The target is the 3D domain-containing protein from Pseudodesulfovibrio senegalensis.

Target sequence: MAERDGELSLVVVASAYTLRPQETKDYAKGVAAWGDKLKPGMKAVAVSRDLIPLGLGHNAVVTIRGLSGKYRVLDKMNKRWKRRIDILFGHDLELARKWGKRKVVISWPAP

Starting minibinder sequence: QSDNSRRLMALSDRAAKVMIELMDLVDSGEIKSADELERRFASQLSLAKRERRRRLFRLQMRLYFGGADDANQ

This is the structural model for those sequences.
């Protein structure tokens, strides 16, 4: 992704979160900010709101260096956060704790 | 996977690693300007062209230090 004008890259802080079991079974729960139902196994992220105008709005496709596959922006983080993402780890609390909080490079197509 | 594609990904991997490390120094206050961030980024990469280095992380410089107008330091 190194030299294309059509790709943006940014260092952000990435944390991890999980769904509670009730959020998986109860359709009314586990619904993200734009109405998507979040399920374990999805490659999904929540983004801090300052990233949305940069092209990381609903359904934006983003790659996260160090993680395989493409992630979709399906949720928004609390307004207090800046330059931050929250990566969905399904119900895997131990993996989420092991991920912790770390700087990563994310990349996505420029709007 | 072509040799050129693999070479470009290796350069992107190194640039990403360097920028992550430098942003720790921005967060701690050791790096205080876009010019200083750029100098350190350039010094740690083997890429010769300044424009290629700037293009890789243009949002990083802009969001943390502003645009060209903030380069008056």
């Amino acid at each position: 992704m190194a030299e294309r004008d059509g790709e943006l890259s940014l260092v952000v802080v990435a944390s991890a979160y999980t769904l509670r079991p009730q959020e998986t079974k109860d359709y009314a729960k586990g619904v993200a900010a734009w109405g998507d139902k979040l399920k374990p196994g999805m490659k999904a992220v929540a983004v801090s709101r300052d990233l949305i105008p940069l092209g990381l709005g609903h359904n934006a496709v983003v790659t996260i260096r160090g993680l395989s596959g493409k992630y979709r922006v399906l949720d928004k983080m609390n307004k207090r956060w800046k330059r931050r993402i929250d990566i969905l780890f399904g119900h895997d609390l131990e993996l989420a704790r092991k991920w912790g909080k770390r700087k990563v490079v994310i990349s996505w197509p420029a709007p | 996977q072509s040799d050129n594609s693999r070479r470009l990904m290796a350069l992107s991997d190194r640039a990403a690693k360097v920028m992550i490390e430098l942003m720790d120094l921005v967060d701690s206050g050791e790096i205080k300007s876009a010019d200083e961030l750029e100098r350190r980024f350039a010094s740690q990469l083997s890429l010769a062209k300044r424009e290629r280095r700037r293009r890789l992380f243009r949002l990083q410089m802009r969001l943390y230090f502003g645009g060209a107008d903030d380069a008056n330091q």

All structures and binding changes here are computed predictions, and none has been confirmed by measurement.

## Mutant 1

Is the binder substitution Ile20 to Leu expected to enhance or reduce affinity? It is expected to reduce it greatly.

Ile20, in helix 2, packs against the target's strand residues Val11, Lys103, Val104 and Val105. With leucine, the binder cannot be reliably placed. Both side chains are hydrophobic but branch at different points, so shape probably matters here.

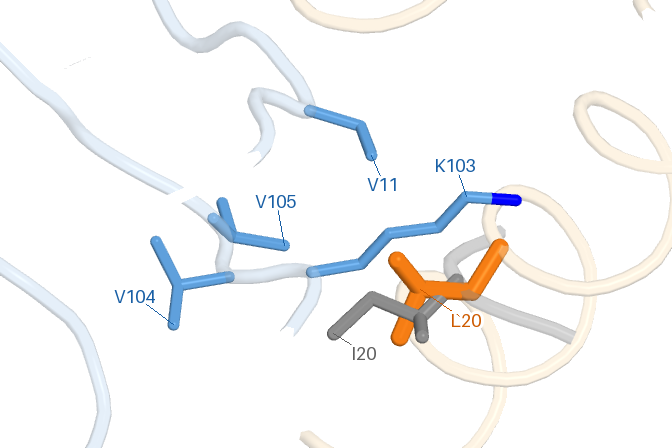
Ile20 to Leu beside Val11, Lys103, Val104 and Val105, with the old side chain gray, the new one orange and target residues blue. In every panel, a dashed line is a polar contact in that particular model; the text follows the consensus of the predictions, so the two can differ.

## Mutant 2

Is Leu56 to Phe bad news for predicted binding? No, it is good news, and this mutant becomes the baseline.

Leu56, in helix 4, only grazes the target's Ser9, and phenylalanine makes no consistent contact in this model. The contacts do not explain the gain.

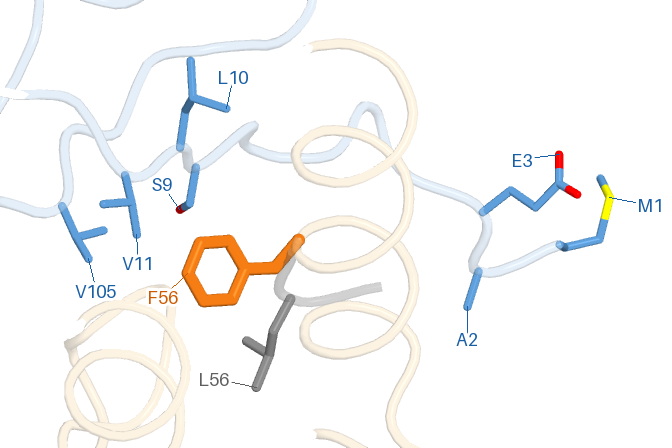
Leu56 to Phe near the target's Ser9, Leu10, Val11 and Val105.

## Mutant 3

How do Leu59 to Phe and Tyr64 to His together alter the modelled interaction? They sharply diminish it.

In helix 4, Leu59 nestles against the target's hydrophobic Leu8, Leu10, Leu54 and Trp108, while Tyr64 rests on its Arg83. The mutant has no dependable binding position. Phenylalanine may crowd the patch, or histidine may cover Arg83 less well, but the effects cannot be separated.

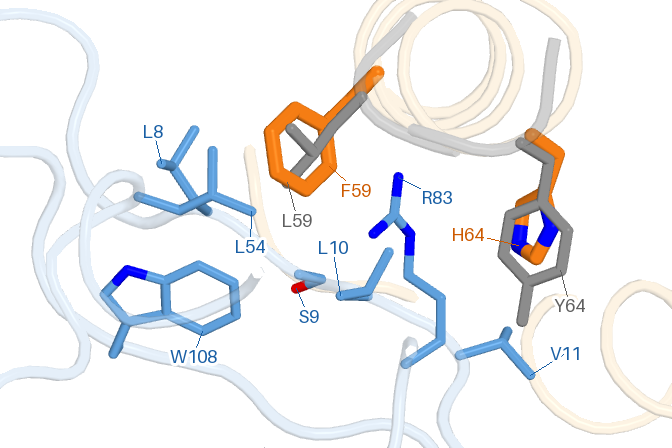
Leu59 to Phe and Tyr64 to His, with the target's Leu8, Leu10, Leu54, Arg83 and Trp108.

## Mutant 4

True or false: Ala10 to Leu with Leu11 to Glu would boost predicted affinity? False; it goes down.

Both positions lie in a binder loop and make no lasting target contact before or after, so the cause is unclear.

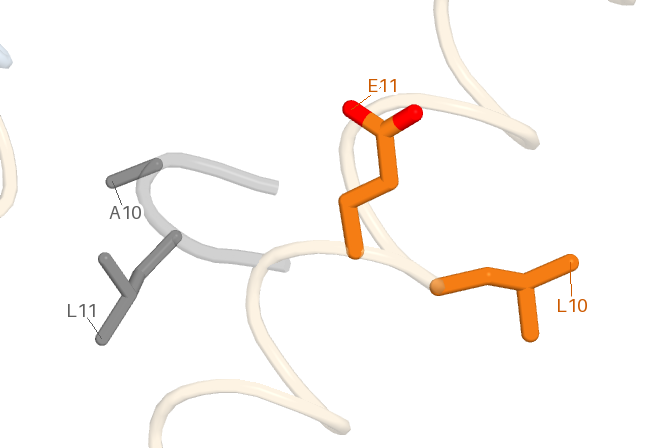
Ala10 to Leu and Leu11 to Glu, with the old binder overlaid on the new pose.

## Mutant 5

With Phe56 now present, is Ile20 to Leu expected to enhance or reduce affinity? It is expected to reduce it.

This time leucine reaches the same target residues as isoleucine: Val11, Lys103, Val104 and Val105. Keeping the same neighbors apparently does not guarantee as good a fit.

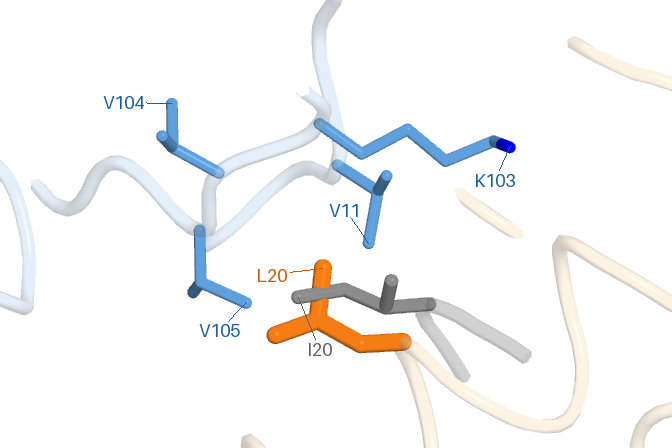
Ile20 to Leu against the target's Val11, Lys103, Val104 and Val105.

## Mutant 6

Is Ile20 to Val bad news for predicted binding? Yes, very bad news.

Isoleucine's packing on the target's strands gives way to an uncertain placement of the binder. Valine branches like isoleucine but is a carbon shorter. Taken with leucine, this suggests that the site needs both isoleucine's shape and its reach.

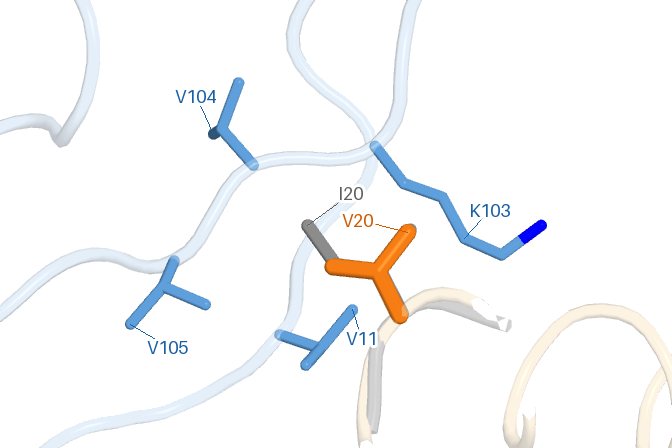
Ile20 to Val near the target's Val11, Lys103, Val104 and Val105.

## Mutant 7

How does Asp24 to Tyr alter the modelled interaction? It greatly weakens it.

Asp24, in helix 2, forms a salt bridge with the target's Lys103. With tyrosine, no trustworthy complex emerges. A bulky, neutral ring cannot supply the negative charge that the lysine seems to need.

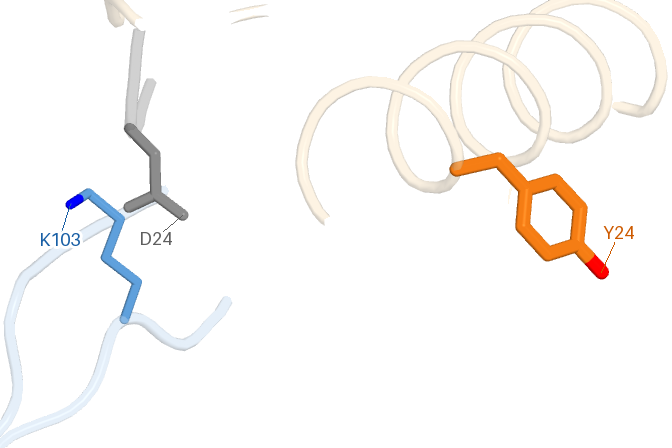
Asp24 to Tyr beside the target's Lys103, with the mutant overlaid on the baseline's pose.

## Mutant 8

True or false: Asp27 to Gln would boost predicted affinity? False; it falls steeply.

One helical turn beyond Asp24, Asp27 also pairs with the target's Lys103. The mutant cannot be positioned with confidence. Glutamine can form hydrogen bonds but is uncharged, so the lost salt bridge is a likely cause.

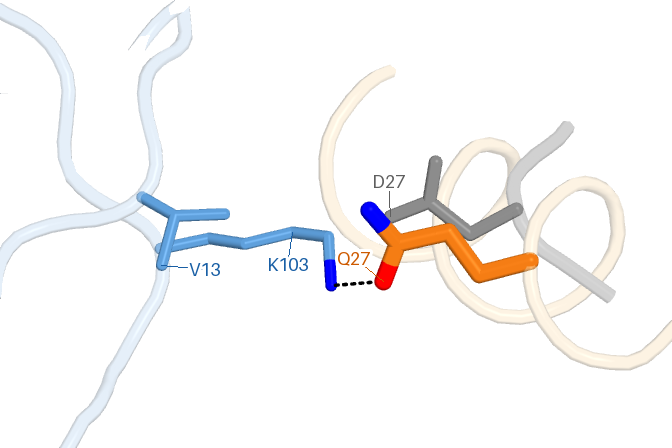
Asp27 to Gln near the target's Val13 and Lys103.

## Mutant 9

Is Ala16 to Trp expected to enhance or reduce affinity? It is expected to reduce it severely.

Ala16, in helix 2, sits against Arg65 in a target loop. Tryptophan leaves the binding position unresolved, plausibly because its double ring cannot fit where a methyl group does.

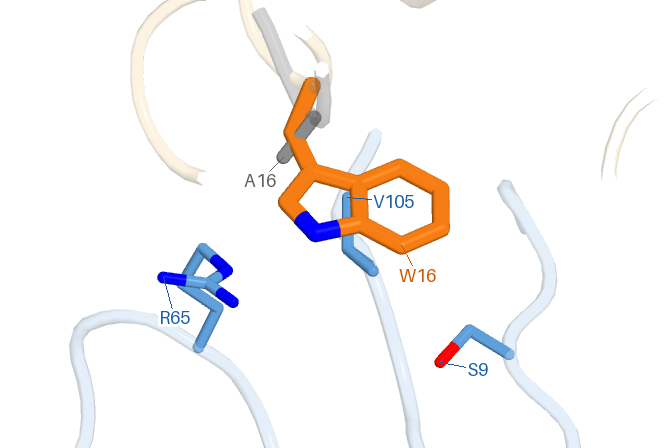
Ala16 to Trp near the target's Ser9, Arg65 and Val105.

## Mutant 10

Is Asp24 to Gln bad news for predicted binding? Yes, the loss is large.

The salt bridge to the target's Lys103 is no longer possible, and the model finds no reliable arrangement. Since glutamine is much slimmer than tyrosine, missing charge explains both results better than bulk alone.

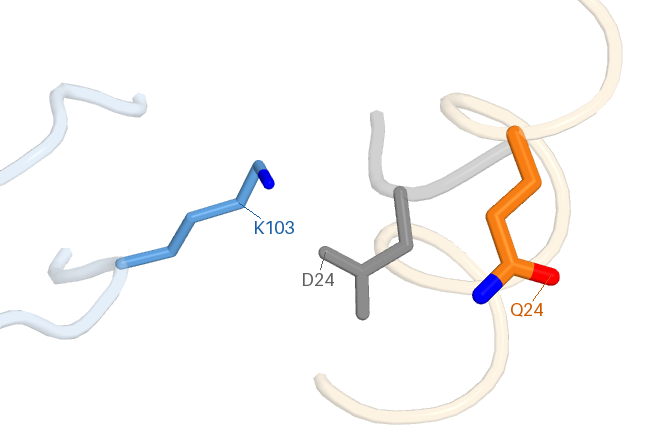
Asp24 to Gln beside the target's Lys103, with the mutant overlaid on the baseline's pose.

## Mutant 11

How does Ala16 to Met alter the modelled interaction? It drastically diminishes it.

Alanine lies snugly on the target's Arg65, whereas methionine yields no convincing complex. Even a flexible chain fares as poorly as tryptophan, suggesting that space here is very limited.

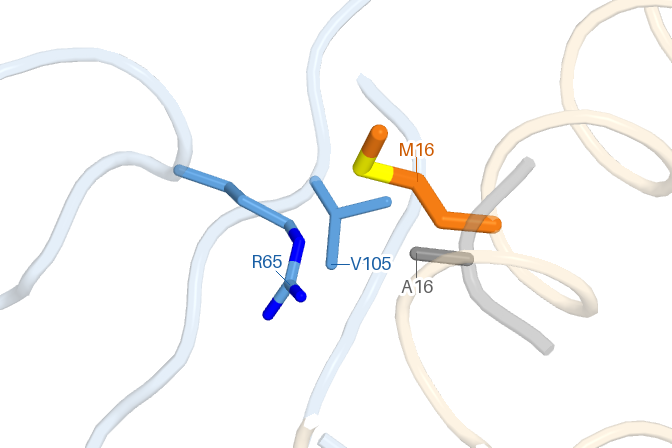
Ala16 to Met near the target's Arg65 and Val105.

## Mutant 12

True or false: Ser12 to Asp would boost predicted affinity? True; it goes up, and the baseline now includes Asp12.

Both serine and aspartate at this loop position only brush the target's Arg65, though a negative charge may attract it without a salt bridge. Elsewhere, the binder's Leu63 backbone gains a hydrogen bond to the target's Arg83, and Tyr64 gains one to the target's Val11 backbone. Leu59 loses touch with the target's Leu8.

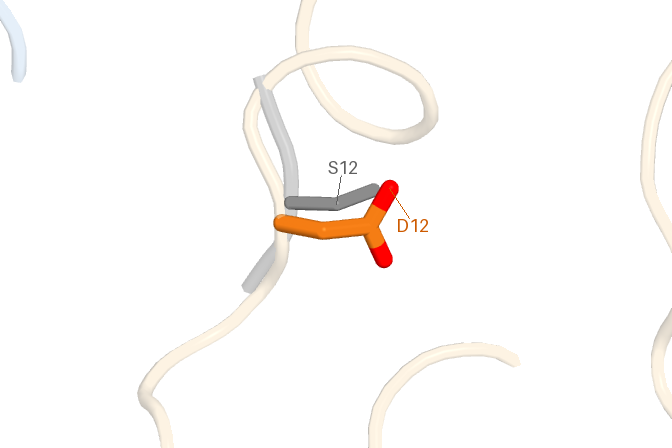
Ser12 to Asp, with no target residue close enough to draw.

## Mutant 13

Are Leu37 to Ala and Phe57 to Met together expected to enhance or reduce affinity? They are expected to enhance it, and both join the baseline.

Neither position 37 in helix 3 nor position 57 in helix 4 holds a target contact before or after. The binder's Arg55 newly packs on the target's Asp5, hinting at an indirect adjustment that cannot be credited to either substitution alone.

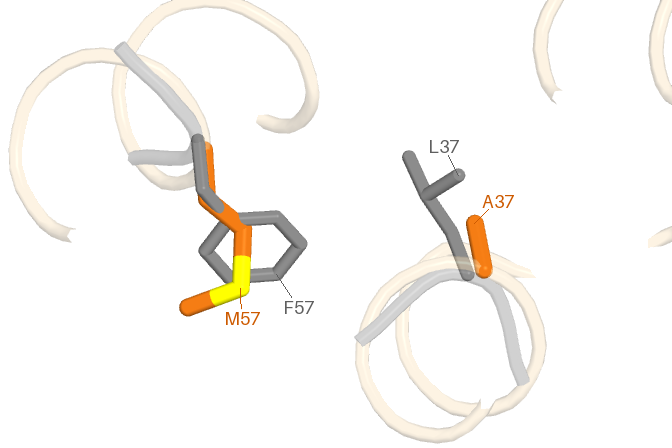
Leu37 to Ala and Phe57 to Met, with no target residue close enough to draw.

## Mutant 14

Is Ile20 to Leu with Tyr64 to Lys bad news for predicted binding? Yes, very much so.

Leucine keeps isoleucine's neighbors, but the binder shifts. Where Tyr64 lay against the target's Arg83, lysine puts one positive charge near another. Repulsion may contribute, although leucine is unfavorable by itself in earlier mutants.

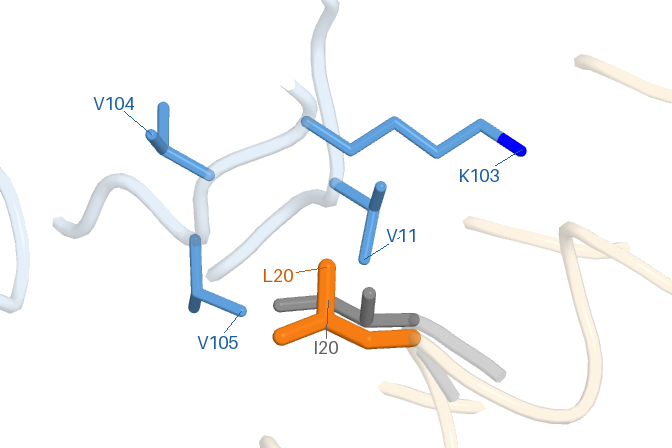
Ile20 to Leu beside the target's Val11, Lys103, Val104 and Val105.

## Mutant 15

How does Ser43 to Gly alter the modelled interaction? It substantially weakens it.

Neither residue engages the target from this spot in helix 3. Yet the binder's Met19 loses its packing on the target's Val11, and Leu63 loses its backbone hydrogen bond to Arg83, while Gln60 gains contact with the target's Leu10. Glycine tends to destabilize helices and may loosen the scaffold.

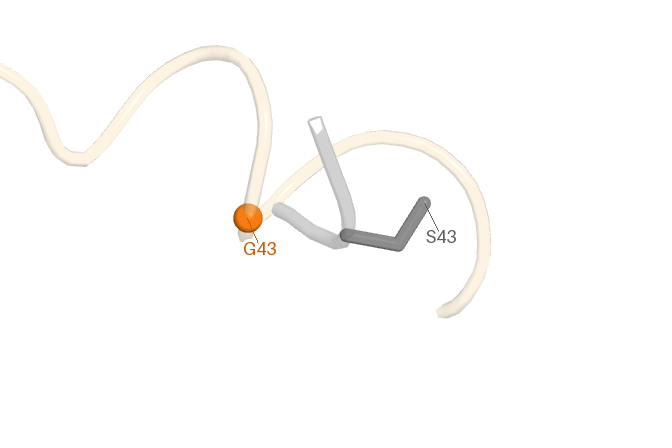
Ser43 to Gly, with no target residue close enough to draw.

## Mutant 16

True or false: Asp12 to Thr would boost predicted affinity? False; it drops.

Threonine, like aspartate, only skims the target's Arg65. The binder's Arg55 loses its packing on Asp5 and its hydrogen bond to the Glu7 backbone, while Gln60 picks up the target's Leu10. Aspartate outperforms both serine and threonine, consistent with a benefit from negative charge.

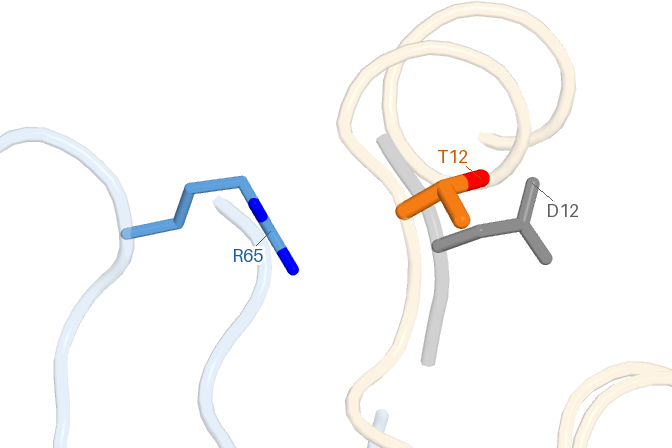
Asp12 to Thr near the target's Arg65.

## What the target favors

Mutant 13 is the best design overall, with a confidently modelled interface and far better predicted binding than the start. It carries Ser12 to Asp, Leu37 to Ala, Leu56 to Phe and Phe57 to Met.

Final sequence: QSDNSRRLMALDDRAAKVMIELMDLVDSGEIKSADEAERRFASQLSLAKRERRRRFMRLQMRLYFGGADDANQ

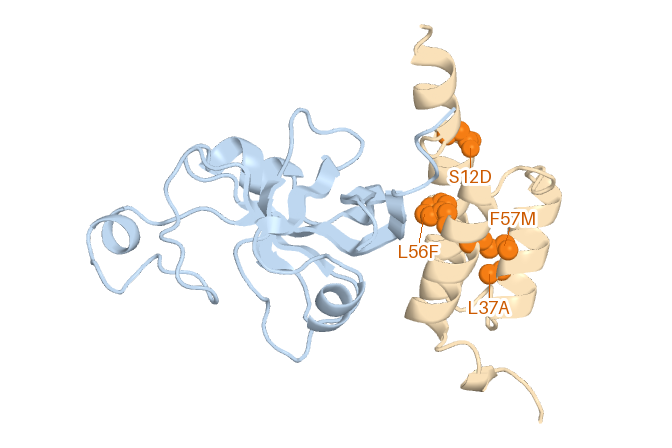
The final complex, with the target pale blue, the binder pale orange and side chains that differ from the start as orange spheres.

Along binder helix 2, the predictions favor a small Ala16 against the target's Arg65 and Val105, Ile20 on the strand surface around Val11, and negative charges at 24 and 27 for Lys103. Met19 and Met23 add packing on the target's Val11, and Asp13 pairs with its Arg65, though these three are untested. Aspartate is also preferred at loop position 12.

Along helix 4, the favored design places hydrophobic Leu59 and Leu63 on the target's Leu10 and Leu54, and Tyr64 on Arg83. In the final model, Phe56 does pack on the target's Ser9, Leu10 and Val11, Gln60 hydrogen-bonds to the Val11 backbone, and Arg52 and Arg55 form salt bridges with Asp5.

The predictions argue against bulk at binder position 16, leucine or valine at 20, neutral residues at 24 or 27, glycine at 43 and, less certainly, positive charge at 64.